The target was prephenate dehydrogenase from Alteromonadaceae, an enzyme of tyrosine biosynthesis; the sequence used may be just one domain of it.

Target sequence: MDKTKLIEQIQENLKDIYHKAIDADTVIQQQQEQGKAKYTELFKDSLFKAKDRQFLPYVEELASDLVLLQESQDDEHFVTQLKVMVAKLEQIHGLLANFKQLTR

The binder, an antibody Fv, started as: VH: QVHLVQSGAEVKKPGASVKVSCKASGYTFTDYYIHWVRQAPGQRLEWMGWINPDSGAARYSQKFQDRVTITRDTSASTAYMELSSLRSEDTAVYYCALFNFVRIDLKSSIWGQGTMVTVSS VL: DIVMTQSPDSLAVSLGERATINCKSSQNLYNVIYGQNALAWYQQKPGQPPKLLFYWASKRASGVPDRFSGSGSGTDFTLTISSLQAEDVAVYYCHQYNPRSSTFGGGTKVEIK

Predicted complex (target, then binder):
């Protein structure tokens, strides 16, 4: 496995969800300013250490995880961390998609 | 060539509204955020807000958020900025622009030609 | 909003001499997604829109002469013109572009002494 190519693919995925998270957080902020505290339960039971009512902190956690993945010296540790990151990426994509549907 | 063309100069009275258009060409309209920036004569650049043309999500600076609305029409590749309750201090050149932001490493920024809005009694 | 503070407000420099413009932000501009500081520099001449000089603090935009350089990180950034030319007379702005808001500095007017 070419670790460099895989990391580049994760980086591009991360930039995409960052764009989507900015849009979603804009909607969340606008609803909070109107006194509408919708979607606070959306982030329950996540795979993330972050506990927040906006998406950007979760994306930032993934960015930090990617730095750690790039620093991994051991192939077994690399694969373990990669699997966790893939699961988190899948979850955040799902959360963003669900949010987009709920705000239609 | 990437190009932003703005609507022409406007003269308004205090209390009125103005809506400035910004037509994009030479790229996929939904790929880049469009920013609105104004500059009063002899004054600093002031960021007013942005819109993501893909989603329609818009964010505004705190100074303007009660009076500004940014919209777009994807079929016309055009963004709009509307500023309401105009005052004499709103006299300025209003720019739309593409500049470095999420996802994009622009090696040169793209600015519209500017729209002079004059607010006088 | 992030406050951007430029110094000096104006700067008079002899032709061929060094001009230094400083920019401070009220918050760290490091963007963890891109691994870079979300800061740009613009040059604006009278009657014209701003022209991009640098993005990500130190990356040179297209067509910007080598005498210009951008540096800094975190909250402190510098634009340097190593040997001022007549065509460099302009107002210079720093600009932060982290995603929740965007803010320009107050500008620095550069003149020939």
């Amino acid at each position: 496995m070419d670790k460099t190519k895989l990391i580049e693919q994760i980086q591009e995925n991360l930039k995409d969800i960052y764009h989507k998270a900015i849009d979603a957080d804009t909607v969340i902020q606008q609803q909070q300013e109107q006194g509408k505290a919708k979607y606070t339960e959306l982030f329950k039971d996540s795979l993330f250490k972050a506990k927040d009512r906006q998406f950007l902190p979760y994306v930032e956690e993934l960015a930090s995880d990617l730095v750690l993945l790039q620093e991994s010296q051991d192939d077994e540790h690399f694969v373990t961390q990669l699997k966790v990151m893939v699961a988190k990426l899948e979850q955040i994509h799902g959360l963003l998609a669900n949010f987009k549907q709920l705000t239609r | 060539q990437v190009h932003l063309v703005q609507s022409g100069a406007e003269v308004k009275k205090p209390g009125a509204s103005v809506k400035v258009s910004c037509k994009a060409s030479g790229y996929t309209f939904t790929d880049y955020y469009i920013h609105w920036v104004r500059q009063a004569p002899g004054q600093r650049l002031e960021w007013m807000g942005w819109i993501n043309p893909d989603s329609g999500a818009a964010r505004y600076s705190q100074k303007f958020q009660d009076r500004v609305t940014i919209t777009r029409d994807t079929s016309a590749s055009t963004a709009y900025m509307e500023l309401s309750s105009l005052r004499s201090e709103d006299t300025a050149v209003y720019y739309c622009a593409l500049f470095n932001f999420v996802r994009i490493d622009l090696k040169s920024s793209i600015w519209g030609q500017g729209t002079m809005v004059t607010v006088s009694s | 909003d992030i406050v951007m503070t430029q110094s000096p407000d104006s700067l008079a420099v002899s032709l061929g001499e060094r001009a230094t413009i400083n920019c401070k932000s009220s918050q760290n501009l490091y963007n963890v997604i891109y691994g870079q500081n979300a800061l740009a520099w613009y040059q604006q001449k009278p009657g014209q829109p701003p022209k991009l000089l640098f993005y990500w603090a130190s990356k040179r935009a297209s067509g910007v002469p080598d005498r210009f350089s951008g540096s800094g990180s975190g909250t402190d950034f510098t634009l340097t013109i190593s040997s001022l030319q007549a065509e460099d007379v302009a107002v210079y702005y720093c600009h932060q572009y982290n995603p929740r808001s965007s803010t320009f500095g107050g500008g620095t007017k550069v003149e020939i002494k």

The site was a largely helical surface spanning roughly Q11 to Q30 and Q54 to S64. Numbering is sequential along each chain, not by an antibody scheme, and binder residues carry VH or VL. All structures and effects on binding were computed, not measured.

Each candidate was compared with the template, the best design up to then. Initially, the heavy-chain loop CDR-H2 faced target I22 to Q30, the light-chain loop CDR-L1 lay over K15 and Y18, and both CDR3 loops reached toward the middle.

The first candidate changed VL P to R at position 99 and R to I at position 100, and was predicted to bind more loosely. In CDR-L3, the proline had rested against target Y18 and I22. VL R99 made a backbone hydrogen bond to Y18 and a salt bridge with E60, while VL I100 met I22 instead of L56. These plausible contacts did not explain the loss.

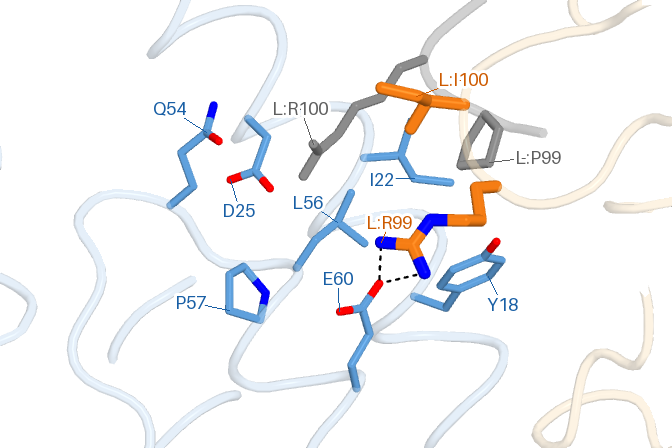
VL P to R at position 99 and R to I at position 100 near target Y18, I22 and E60, with old side chains gray, new ones orange and target residues blue. Dashes in these pictures mark polar contacts in a single prediction; the discussion ignores those that don't recur across predictions.

Under VL I to T at position 33 and R to W at position 100, the predicted interface became far weaker. No reliable pose emerged. Threonine may have been too polar to replace isoleucine against target K15 and Y18, but the tryptophan could equally have been responsible.

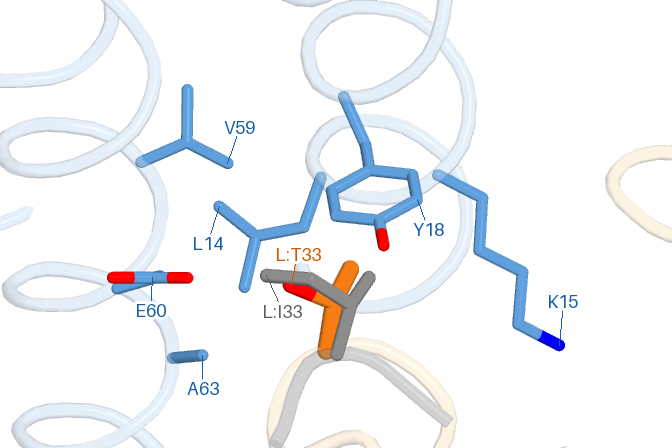
VL I to T at position 33, with target L14, K15 and Y18.

With VH W to M at position 50 and VL N to Y at position 31, binding was likely far looser. The old residues had covered target I22 and hydrogen-bonded to Y18, respectively. The candidate could not be placed confidently, so what became of those contacts was unknown.

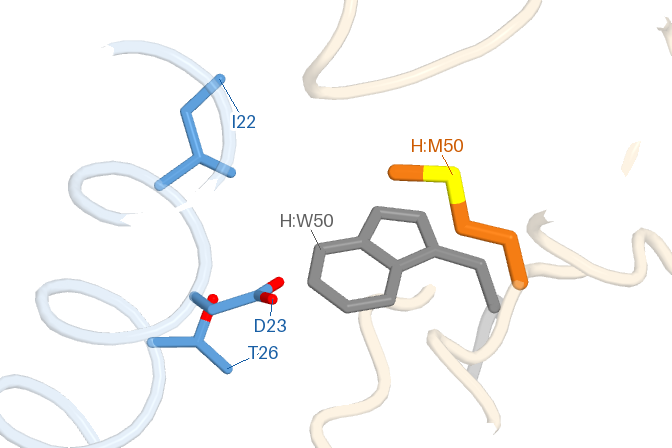
VH W to M at position 50, with target I22, D23 and T26.

Changing VH A to T at position 58 and VL P to M at position 99 seemed to hurt predicted binding badly. The alanine's backbone had bonded to target Q30, and the proline had touched Y18 and I22. An uncertain pose again left the cause open.

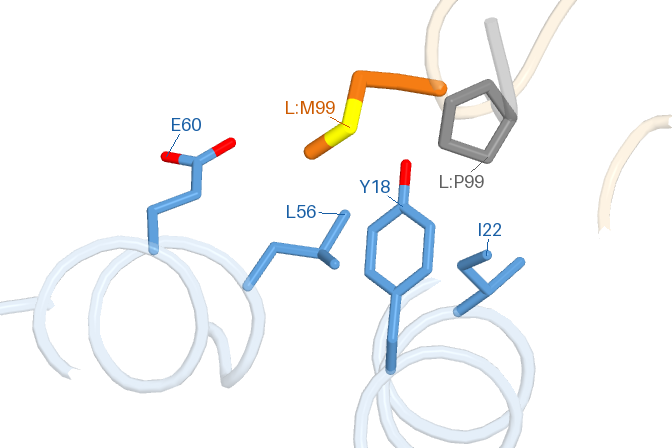
VL P to M at position 99, laid onto the earlier design's pose, with target Y18, I22 and L56.

A candidate with VH Y to L at position 33 and VL P to L at position 99 was predicted to bind about as strongly as the template. Lacking a hydroxyl, VH L33 lost the hydrogen bond to target D23, while VL L99 kept Y18 but not I22. That bond may have been dispensable, or its loss offset.

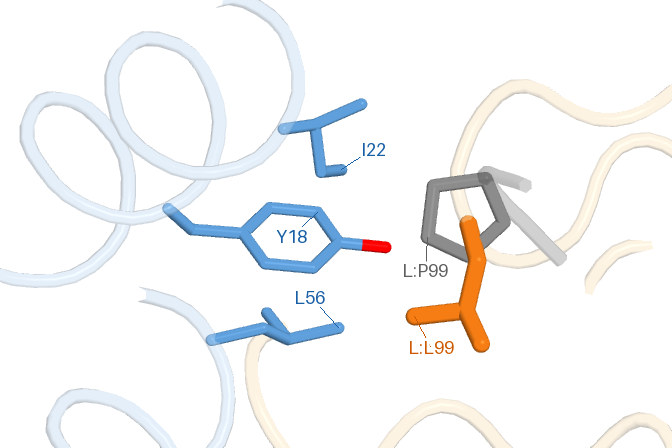
VL P to L at position 99, with target Y18, I22 and L56.

Next, VL V to I at position 32 and I to V at position 33 raised predicted binding. In CDR-L1, VL V32 had only grazed target A63, whereas the longer isoleucine lay against E60, A63 and S64. VL V33 kept K15 and Y18 and added a backbone hydrogen bond to Q11. Shifting one carbon between neighbors apparently improved the loop's fit, and this became the template.

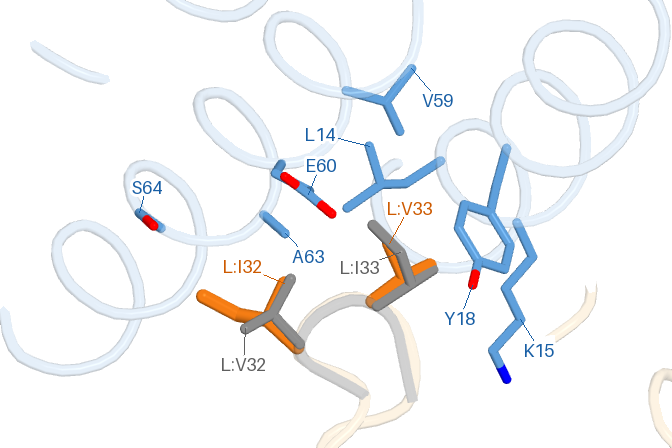
VL V to I at position 32 and I to V at position 33, with target K15, Y18, E60, A63 and S64.

With VH S to G at position 109 and VL R to K at position 100, the modelled Fv bound as before. Neither residue at VH 109 engaged the target steadily, and lysine, like arginine, stayed positive and only brushed Q54 and L56. Neither replacement was kept.

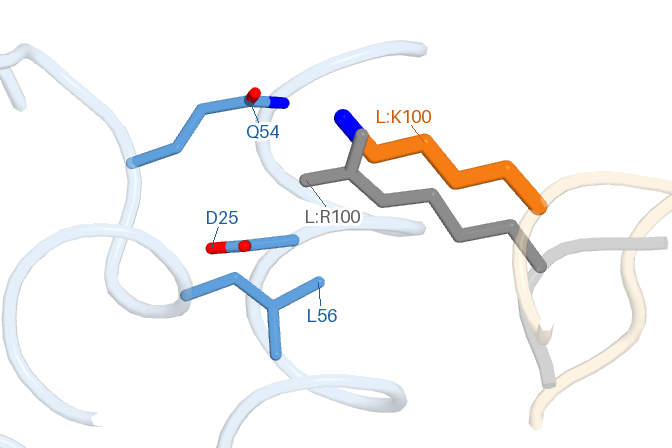
VL R to K at position 100, with target D25, Q54 and L56.

Under VH R to Y at position 59 and VL V to L at position 33, the computed interface weakened greatly. The tyrosine touched target T26 but lost arginine's hydrogen bonds to T26 and Q29. The leucine met L14, K15 and Y18 without the backbone bond to Q11. Either loss may have mattered, and new contacts from VL R100 to I22 and Q29 did not compensate.

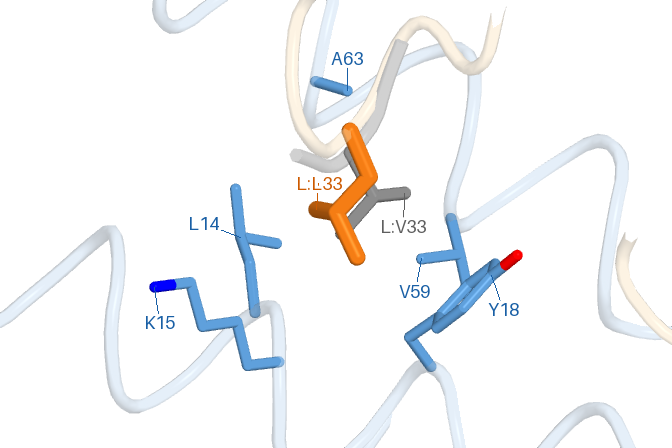
VL V to L at position 33, with target L14, K15 and Y18.

With VH A to I at position 57 and I to D at position 104, binding was likely tighter. Alanine had reached only target D23; isoleucine extended along the helix to T26 and V27. VH 104 had no stable contact before or after, so added nonpolar burial at VH 57 was the likelier cause, though it was not isolated. Both replacements entered the template.

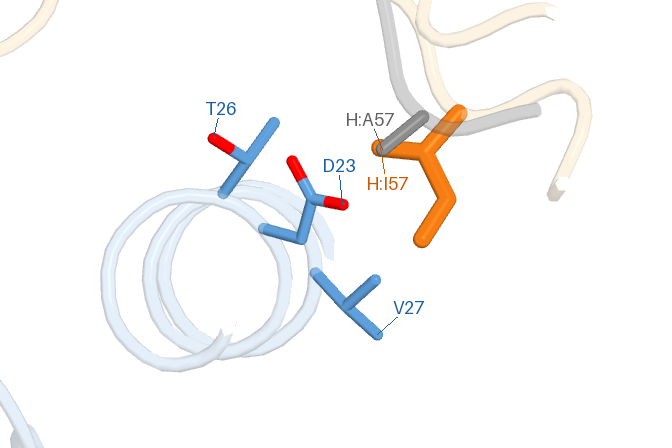
VH A to I at position 57, with target D23, T26 and V27.

Changing VH Y to W at position 33 and A to L at position 58 appeared to hurt predicted binding. Tryptophan traded the hydrogen bond to target D23 for contact with I22. VH L58 lost the backbone bond to Q30, and VH R59 let go of T26, suggesting that CDR-H2 had been displaced.

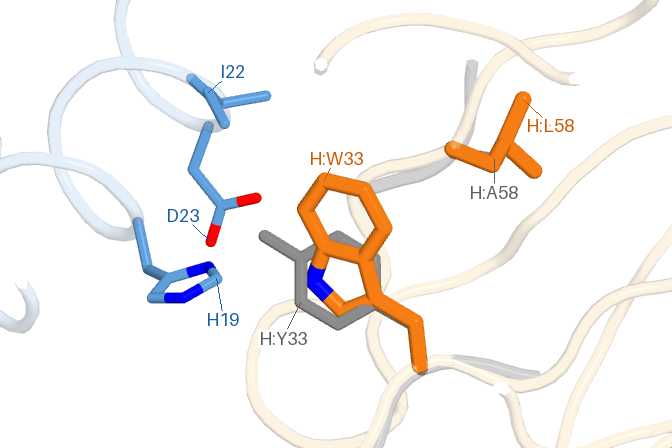
VH Y to W at position 33 and A to L at position 58, with target H19, I22 and D23.

The candidate with VH R to T at position 59 and VL I to T at position 32 was expected to bind less strongly than the template. The threonines only skimmed target T26 and the E60/A63 patch, respectively, probably being too short to fill either place. Contacts from other residues to H19, I22 and Q30 also disappeared.

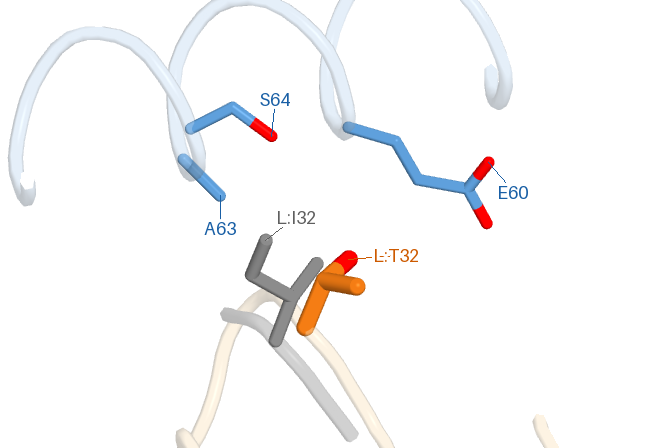
VL I to T at position 32, with target E60, A63 and S64.

Replacing VH N to R at position 52 and VL N to M at position 31 sharply lowered predicted binding. The asparagines had hydrogen-bonded to target D23 and Y18. Arginine formed a salt bridge with D23, while methionine merely leaned on Y18. Compact polar groups perhaps suited these places better than long chains, even one with a complementary charge.

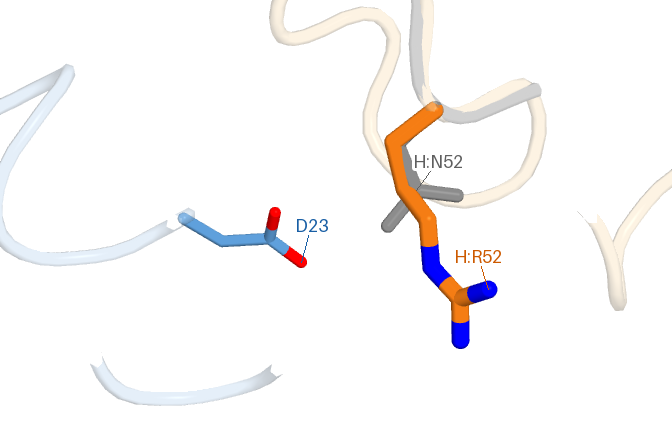
VH N to R at position 52, with target D23.

With VL I to M at position 32 and V to F at position 33, the modelled Fv bound more loosely. Methionine gave up target S64. Phenylalanine reached V59, E60 and A63 but lost K15 and the backbone bond to Q11, so the ring may have pushed the loop from its seat.

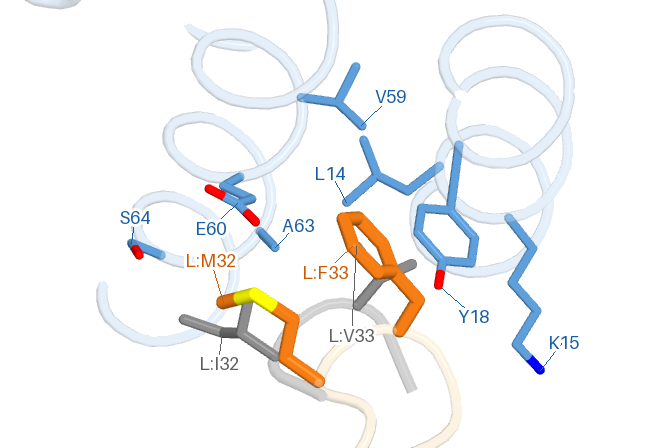
VL I to M at position 32 and V to F at position 33, with target K15, Y18, V59, E60 and A63.

Under VH R to D at position 103 and VL Y to H at position 34, the predicted interface became much weaker. In CDR-H3, the short aspartate lost arginine's contact with target H19. Histidine kept Y18 but lost tyrosine's contact with K15 and hydrogen bond to H19. Releasing H19 from both chains was probably costly.

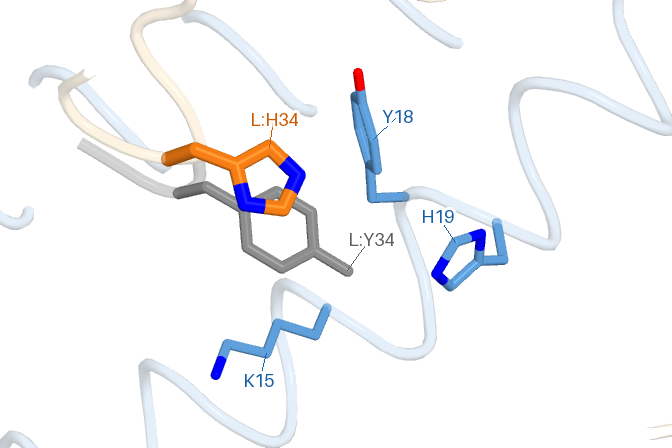
VL Y to H at position 34, with target K15, Y18 and H19.

With VH R to L at position 59 and VL P to G at position 99, binding was likely tighter. Leucine stayed against target T26 without arginine's hydrogen bonds, and glycine exchanged proline's packing for a backbone bond to Y18. VH W50 and VL R100 also closed on T26, and VL R100 bonded to Q29 instead of Q54. A more flexible CDR-L3 may have allowed this rearrangement. The pair joined the template.

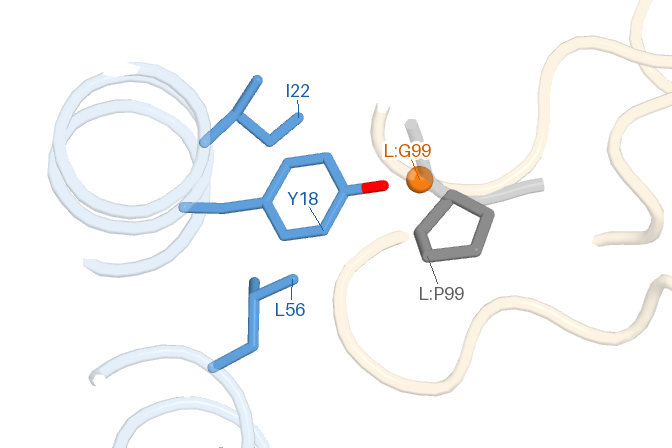
VL P to G at position 99, with target Y18, I22 and L56.

Changing VH I to L at position 57 and VL Y to R at position 34 seemed to hurt predicted binding. Leucine retained target D23, T26 and V27, making the arginine the likelier cause: it put positive charge beside K15 and lost Y18 and H19. The VL V33 bond to Q11 went too, and a new salt bridge from VH R103 to D16 did not make up the difference.

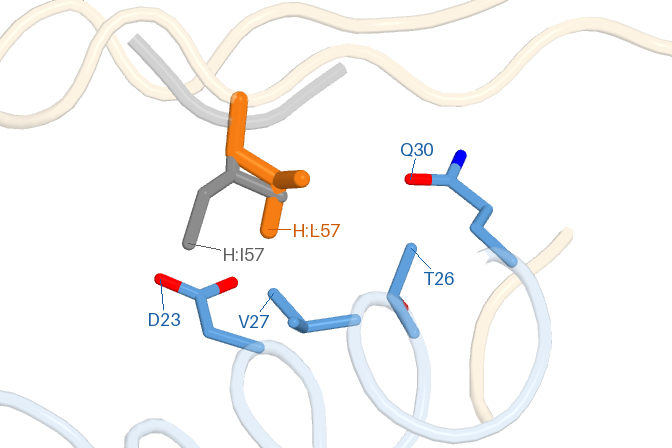
VH I to L at position 57, with target D23, T26 and V27.

A candidate with VL I to Y at position 32 and G to W at position 99 was predicted to bind far less strongly than the template. Tyrosine kept target E60 but lost A63 and S64. Tryptophan preserved the backbone bond to Y18 and added packing against Y18 and L56, so the contacts pointed more toward a poor fit at VL 32.

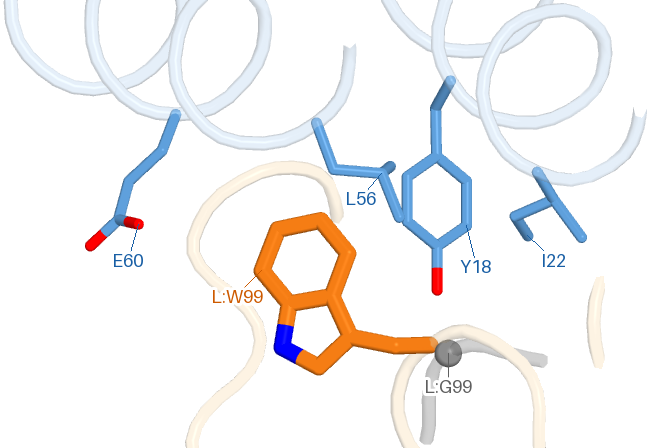
VL G to W at position 99, with target Y18, I22 and L56.

The best design overall carried VH I57, L59 and D104 with VL I32, V33 and G99. It had a confidently modelled interface and was predicted to bind far better than the start.

Final sequence: VH: QVHLVQSGAEVKKPGASVKVSCKASGYTFTDYYIHWVRQAPGQRLEWMGWINPDSGIALYSQKFQDRVTITRDTSASTAYMELSSLRSEDTAVYYCALFNFVRDDLKSSIWGQGTMVTVSS VL: DIVMTQSPDSLAVSLGERATINCKSSQNLYNIVYGQNALAWYQQKPGQPPKLLFYWASKRASGVPDRFSGSGSGTDFTLTISSLQAEDVAVYYCHQYNGRSSTFGGGTKVEIK

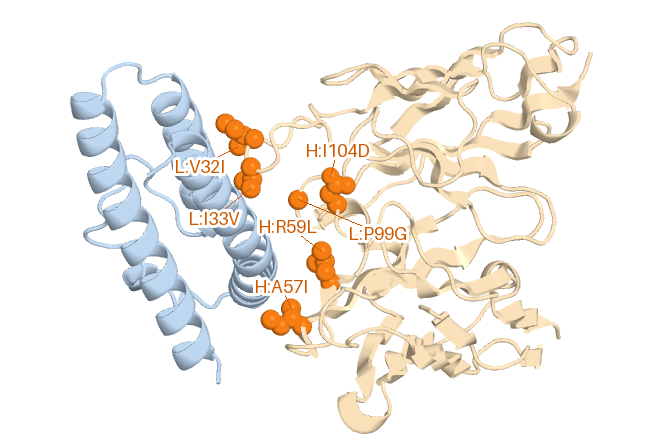
The whole final complex, with the target pale blue, the binder pale orange and side chains that differ from the start as orange spheres.

Since replacements came in pairs, preferences at single positions remained inferences. The predictions favored medium-sized aliphatic side chains at both ends of the site: VH I57 and L59 over target D23, T26 and V27, and VL I32 against E60, A63 and S64. Beside it they favored the small VL V33, whose backbone reached Q11. Around target Y18 and H19, they favored VL N31 for hydrogen bonding, VL G99 for its backbone bond, the aromatic VL Y34 and the long VH R103. Elsewhere they favored keeping VH W50 over I22, VH N52 at D23 and the small VH A58 by Q30, with VL R100 reaching Q29.

The predictions disfavored aromatic rings or threonine at VL 32, VL 33 and VH 59, long replacements for the two asparagines, and positive charge beside target K15. No candidate that gained a salt bridge improved predicted binding; the gains came with close nonpolar fit and backbone hydrogen bonds.